# Minibinder substitutions against dynein light chain roadblock

The target was dynein light chain roadblock from *Carpediemonas membranifera*.

Target sequence: MRSDNSWPSFLIMSGEKQATNEVEATLSRISAQPGVLGVVILSNDGDVVRTTFEDQELSSKYATLVSQFTSMSRASVRDIDPTNDLRFVRIRSQKHEIIAIPEAGYQFIAVQAMNDQ

Starting binder: NKKEKKLLFELKELALEARALFLKIYQSKIEETDDPEKIKELLQKMENTAADMEKALDRFEKYFPDLPTGEIVKKHKEILKKAKEFIKKKLQ

Structure prediction before any mutation:
Amino acid sequence: MRSDNSWPSFLIMSGEKQATNEVEATLSRISAQPGVLGVVILSNDGDVVRTTFEDQELSSKYATLVSQFTSMSRASVRDIDPTNDLRFVRIRSQKHEIIAIPEAGYQFIAVQAMNDQ
Amino acid sequence: NKKEKKLLFELKELALEARALFLKIYQSKIEETDDPEKIKELLQKMENTAADMEKALDRFEKYFPDLPTGEIVKKHKEILKKAKEFIKKKLQ
């Protein structure tokens, strides 16, 4: 499966270049923030739609492991209160902070280095 | 914490932009097909995306009251309005 740093061909073939450019501009701004190591956009099926990571194996690890984490978190929130829903997950480790935002149809993951004290 | 808030802000903006992109994709696909069952499926996806986008826009302003949300919200509300008008026209 080839999906890392490129948009799926159906997005390109649909002729929505302006909207794609807006998404790319925002990705560039996020990547420019201090410490941001990468951003991954996942489809509902867990496929990588877009990644800013150059290391494809690392990108796939974040995609797989964080989506499992987020799914379990969403299920837990709903099991505790079925009228509730998960807004986002923020995981802070010694070296990184991972932010995952489950949206309808997609999930957005950012990884940031913890260089501040 | 300003750094953490800024990153979350940009990610939420990215989510709005992705939804706007998919609204345009669904509309384009509806306009390219004559299959009534495919049109019905795409309209449902478009309605779901528009409903989620509307909720996200309401939360975006409330969650970031001290950040410059005004132009982002205005832009995306216009996109949402046009998408809703398209859906209404096709469902009539």

All structures and binding changes described here were computational predictions, not experimental observations.

## Helix 1 and its surroundings

With p.Ile25Leu, predicted association seemed to hold level with the starting design, which remained the incumbent. On binder helix 1, Ile25 had packed against target Leu11, Ser14 and Glu16, whereas leucine met Phe10 and Leu11. Either hydrophobic shape apparently suited this spot.

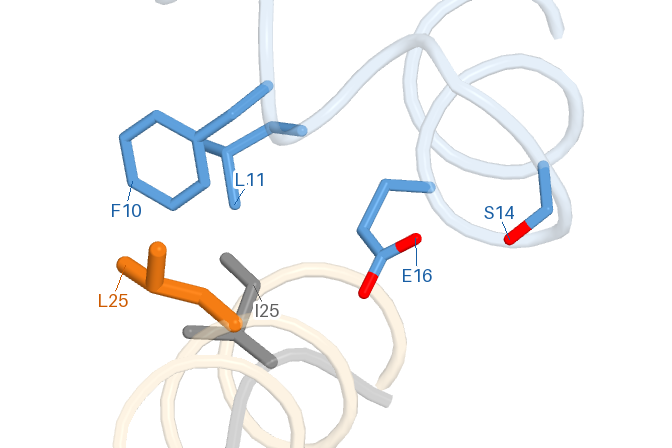
Substitution p.Ile25Leu is shown with the old side chain gray, the new one orange, and target Phe10, Leu11, Ser14 and Glu16 blue. Here and below, any dashes link polar atoms that lie close in one sampled model; some don't hold up in repeat predictions, and the text doesn't count them.

The p.Leu8Ile mutant also tended to leave predicted binding alone and was not retained. Both isomers rested against target Phe88, suggesting that the shifted branch point mattered little.

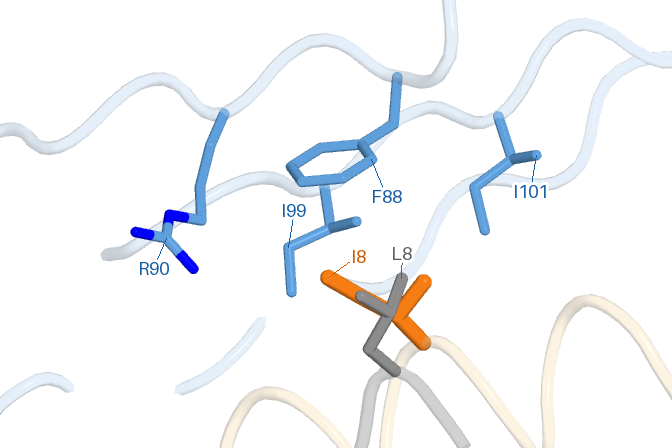
Substitution p.Leu8Ile is shown near target Phe88, Arg90, Ile99 and Ile101.

Together, p.Leu8Ser, p.Glu10Lys and p.Leu11Ile lowered predicted binding, and no reliable pose emerged. In the incumbent, Leu8 covered target Phe88, Glu10 paired with Arg29, and Leu11 packed against Ile99, Ile101 and Ala110. Lost hydrophobic surface, charge repulsion or altered shape could each have contributed.

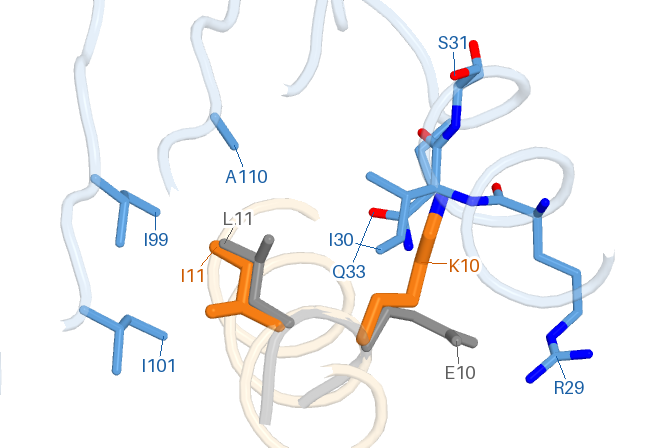
Substitutions p.Leu11Ile and p.Glu10Lys are overlaid on the earlier pose, near target Arg29, Ile30, Ile99, Ile101 and Ala110.

With p.Glu31Met, predicted association improved, and this mutant became the incumbent. Neither side chain, late in helix 1, touched the target consistently, so contacts did not explain the gain.

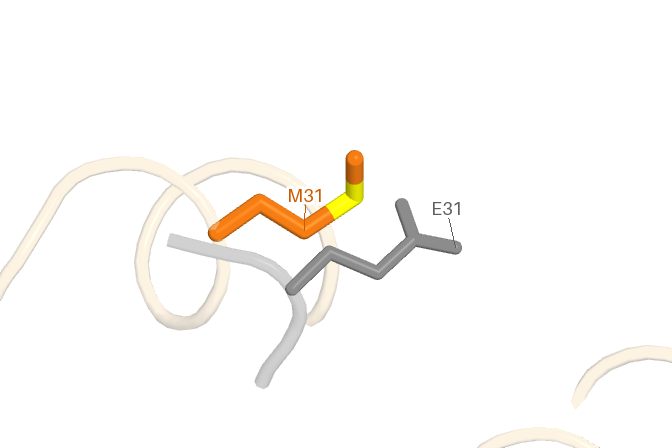
Substitution p.Glu31Met is shown with no target residue close enough to draw.

Once p.Phe22Leu and p.Lys90Ala were introduced, binding was expected to decrease relative to the incumbent. Phe22 had reached target Leu11 and Tyr106, while leucine kept only Tyr106. Binder position 90, in helix 3, had no stable target contact in either form. Neither substitution could be blamed individually.

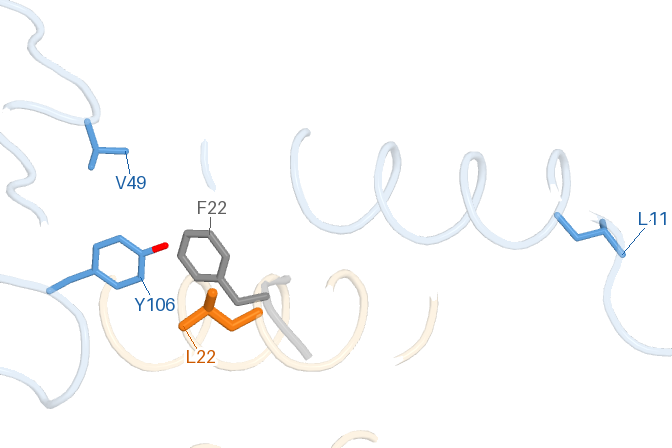
Substitution p.Phe22Leu is shown near target Leu11, Val49 and Tyr106.

The combination of p.Glu4Asp, p.Glu13Asp and p.Asp52Ala tended to worsen predicted binding. Asp13 preserved the salt bridge to target Arg29, and Ala52 in helix 2 still touched target Ala104. Asp4, however, lost the glutamate's salt bridges to target Arg90 and Arg92 while remaining near the like-charged Glu97. Its shorter reach was a plausible but untested cause.

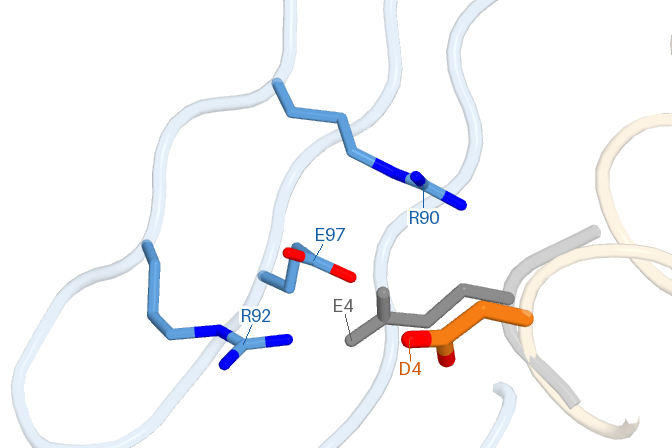
Substitution p.Glu4Asp is shown near target Arg90, Arg92 and Glu97.

## The region around target Glu103 and Phe108

Here p.Lys3Ile, p.Glu17Leu and p.Ala18Leu kept predicted binding steady and were not retained. Ala18 had touched target Phe108, while leucine also reached Trp7, Val23, Ile41 and Tyr106. Possibly offsetting this, Leu17 gave up a hydrogen bond to target Thr26, and binder Leu11 lost contact with Ile99 and Ala110. Position 3 only grazed the target throughout.

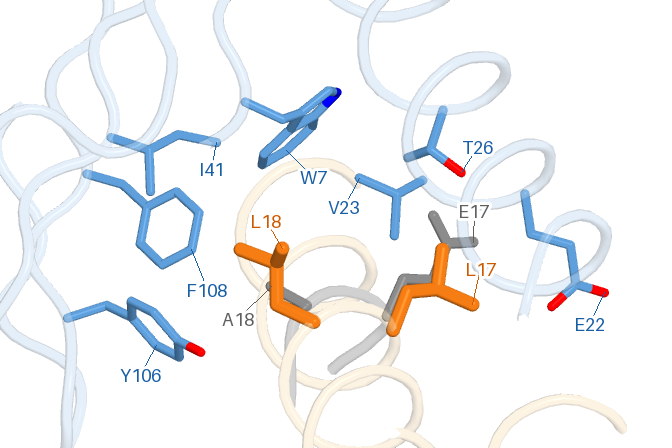
Substitutions p.Ala18Leu and p.Glu17Leu are shown near target Trp7, Glu22, Val23, Thr26, Ile41, Tyr106 and Phe108.

With p.Ala15Pro, predicted association deteriorated sharply. Ala15 had fitted against target Glu103 and Phe108, but the mutant had no dependable pose. Proline lacks a backbone amide hydrogen and can bend a helix, which this particular sequence may have accommodated poorly.

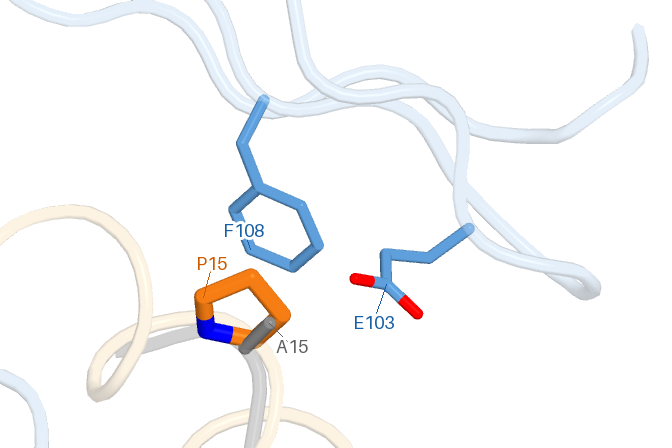
Substitution p.Ala15Pro is overlaid on the earlier pose, beside target Glu103 and Phe108.

Once p.Arg19Tyr, p.Ile25Val and p.His76Arg were combined, binding was expected to stay level, leaving the incumbent unchanged. Tyr19 exchanged the arginine's salt bridge to target Glu103 for packing against Glu103 and Tyr106. Val25 kept target Leu11 and added Phe10, Ser14 and Glu16, while Arg76 in helix 3 gained a salt bridge to target Glu22. Gains and losses may have balanced.

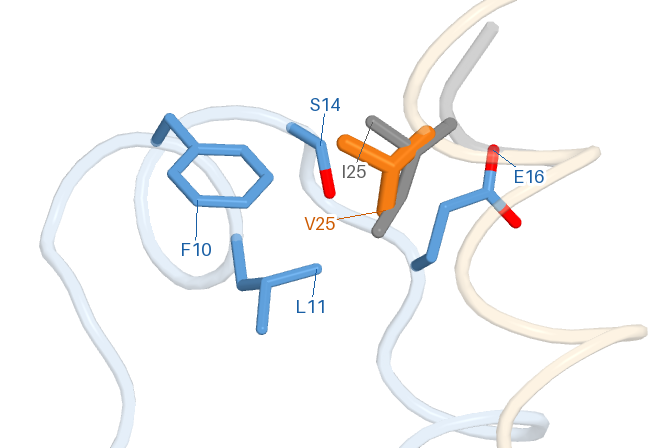
Substitution p.Ile25Val is shown near target Phe10, Leu11, Ser14 and Glu16.

The pairing of p.Ala15Pro and p.Arg19Tyr tended to improve predicted binding, and both were carried forward. Pro15 retained the alanine's contacts with target Glu103 and Phe108. One helical turn away, Tyr19 replaced the salt bridge to Glu103 with a hydrogen bond and packed against Ala104. Because proline alone had fared badly and tyrosine had brought no net gain in other company, the two probably depended on each other.

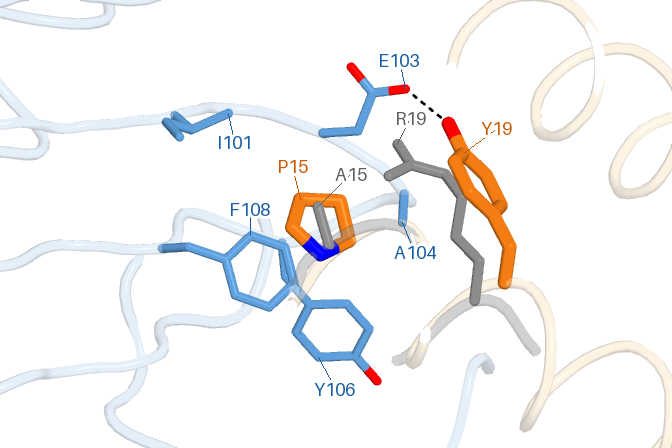
Substitutions p.Arg19Tyr and p.Ala15Pro are shown near target Ile101, Glu103, Ala104, Tyr106 and Phe108.

## The target's helical wall

Here p.Leu8Phe and p.Leu21Ile lowered predicted binding greatly. The binder adopted a different pose, in which Phe8 lost the leucine's contacts with target Phe88 and Ile99. Position 21 moved from target Leu11 and Ala19 to Thr26, Leu27, Ile41 and Phe108, the patch previously occupied by binder Leu14. Either change in shape might have displaced the helix.

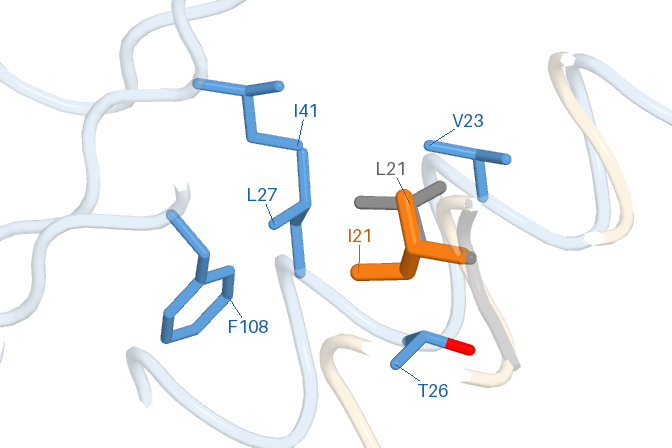
Substitution p.Leu21Ile is shown with the old binder overlaid on the new pose, near target Val23, Thr26, Leu27, Ile41 and Phe108.

With p.Glu10Asp, predicted association improved, giving a new incumbent. The shorter acid surrendered a salt bridge to target Arg29 and packing against Ile30, but formed a hydrogen bond to Gln33. Binder Leu14 gained contact with target Ile41, and Ala18 with Phe108, suggesting that the helix had settled more snugly.

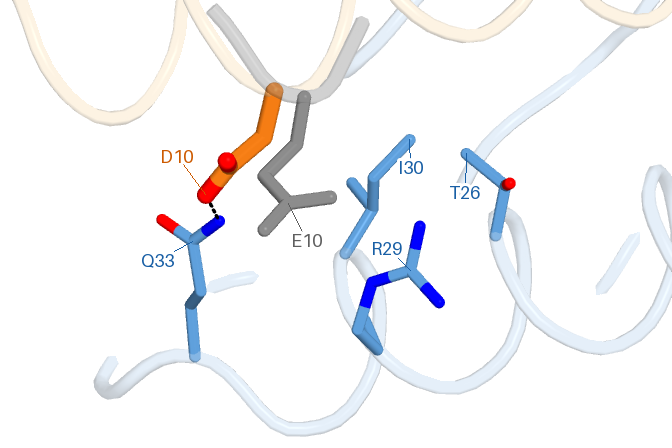
Substitution p.Glu10Asp is shown near target Thr26, Arg29, Ile30 and Gln33.

Once p.Leu21Tyr was introduced, binding was expected to fall far below the incumbent's. Leucine had packed against target Pro8 and Ala19; tyrosine kept Ala19 and hydrogen-bonded to Thr20. Further along the helix, binder Glu4, Leu8 and Leu11 lost contacts with target Arg90, Ile99 and Phe108, respectively. The bulky ring may have shifted the helix, outweighing its new bond.

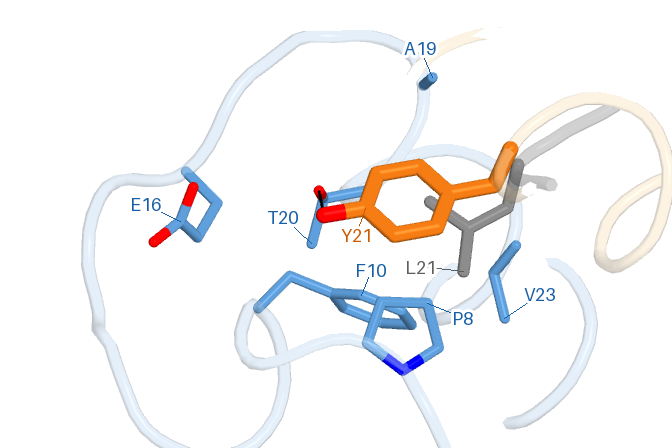
Substitution p.Leu21Tyr is shown near target Pro8, Phe10, Glu16, Ala19, Thr20 and Val23.

## The hydrophobic floor and the periphery

The combination of p.Ala18Phe, p.Phe22Leu and p.Tyr63Glu tended to improve predicted binding and became the incumbent. Ala18 had touched target Trp7 and Phe108, whereas phenylalanine also reached Leu11, Ile41, Val49 and Tyr106. Leu22 kept target Tyr106 but released Asn5, Ser6 and Trp7, and Glu63 in helix 2 only brushed Phe88, against which tyrosine had packed. Leu22 had earlier appeared in a poorer mutant, so it may have helped here by making room for Phe18, although no substitution was isolated.

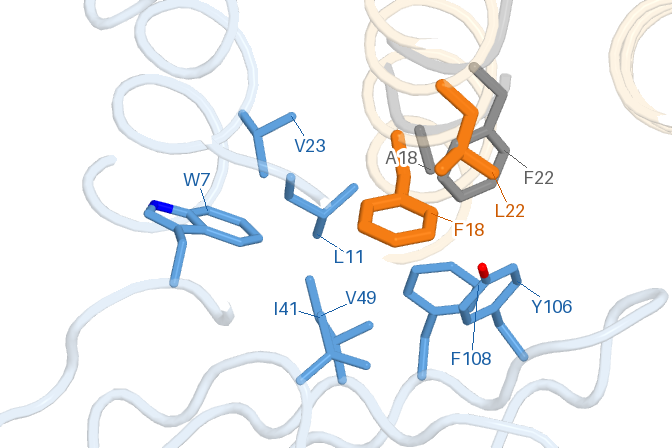
Substitutions p.Ala18Phe and p.Phe22Leu are shown near target Trp7, Leu11, Val23, Ile41, Val49, Tyr106 and Phe108.

Here p.Lys12Ile lowered predicted binding substantially. Both side chains packed against target Ile101, but binder Tyr19 lost its hydrogen bond to the backbone of target Ala104, and binder Asp52 lost contact with the same residue. The stiffer, β-branched side chain may have disturbed the helix's seating.

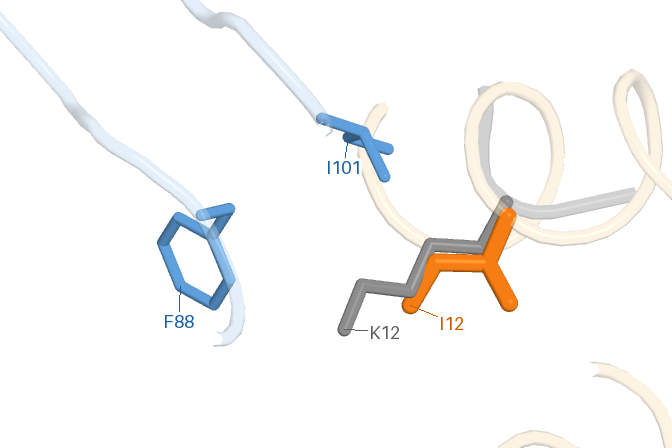
Substitution p.Lys12Ile is shown near target Phe88 and Ile101.

With p.Thr33Ser and p.Asp34Asn, predicted association deteriorated. These binder loop positions had no steady target contact before or after. Elsewhere, binder Leu7 lost target Gln33 and Phe18 lost Val49, while other packing appeared, so any effect was probably indirect.

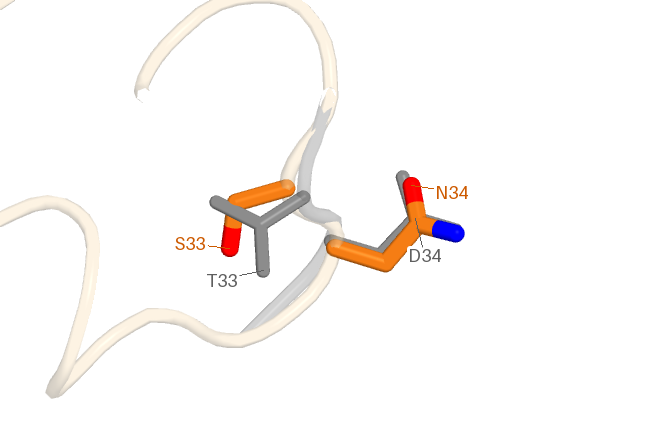
Substitutions p.Thr33Ser and p.Asp34Asn are shown with the old binder overlaid on the new pose and no target residue close enough to draw.

## The complex as a whole

The best design carried p.Glu10Asp, p.Ala15Pro, p.Ala18Phe, p.Arg19Tyr, p.Phe22Leu, p.Glu31Met and p.Tyr63Glu. It was predicted to bind far better than the starting design, with a confidently modelled interface.

Final binder: NKKEKKLLFDLKELPLEFYALLLKIYQSKIMETDDPEKIKELLQKMENTAADMEKALDRFEKEFPDLPTGEIVKKHKEILKKAKEFIKKKLQ

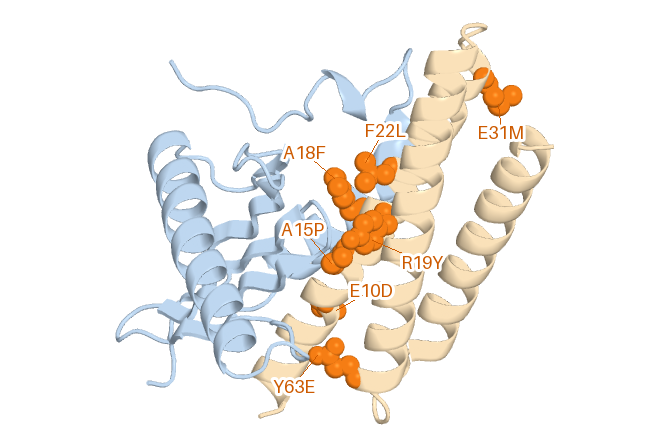
The whole final complex is shown with the target pale blue, the binder pale orange, and side chains that differ from the start as orange spheres.

## What the predictions favored

The predictions favored a hydrophobic stripe along binder helix 1. Leu7 and Leu11 covered the target strand surface around Ile99, Leu8 met Phe88, and Leu14 lay among Leu27, Ile30, Ile41 and Phe108. Aromatic Phe18, accompanied by the smaller Leu22, filled the pocket lined by target Trp7, Ile41, Val49, Tyr106 and Phe108. Binder position 21 did best with leucine, while position 8 accepted leucine or isoleucine and position 25 tolerated similar aliphatic residues.

At the edges, the preferred designs kept glutamate at binder position 4 near target Arg90 and Arg92, an acid at 13 facing Arg29, and a short acid at 10 bonding to Gln33. Binder Lys12 lay against target Ile101, and Tyr19 bonded to Ala104. Binder Arg59 and Lys75 added salt bridges to target Glu103 and Glu22.

The predictions disfavored tyrosine at binder position 21, isoleucine at 12, and Pro15 without Tyr19. Serine or phenylalanine at 8, lysine at 10 and aspartate at 4 appeared only in poorer combinations and remained suspect. An added hydrogen bond or extra hydrophobicity offered no predicted benefit when contacts elsewhere along the helix were sacrificed.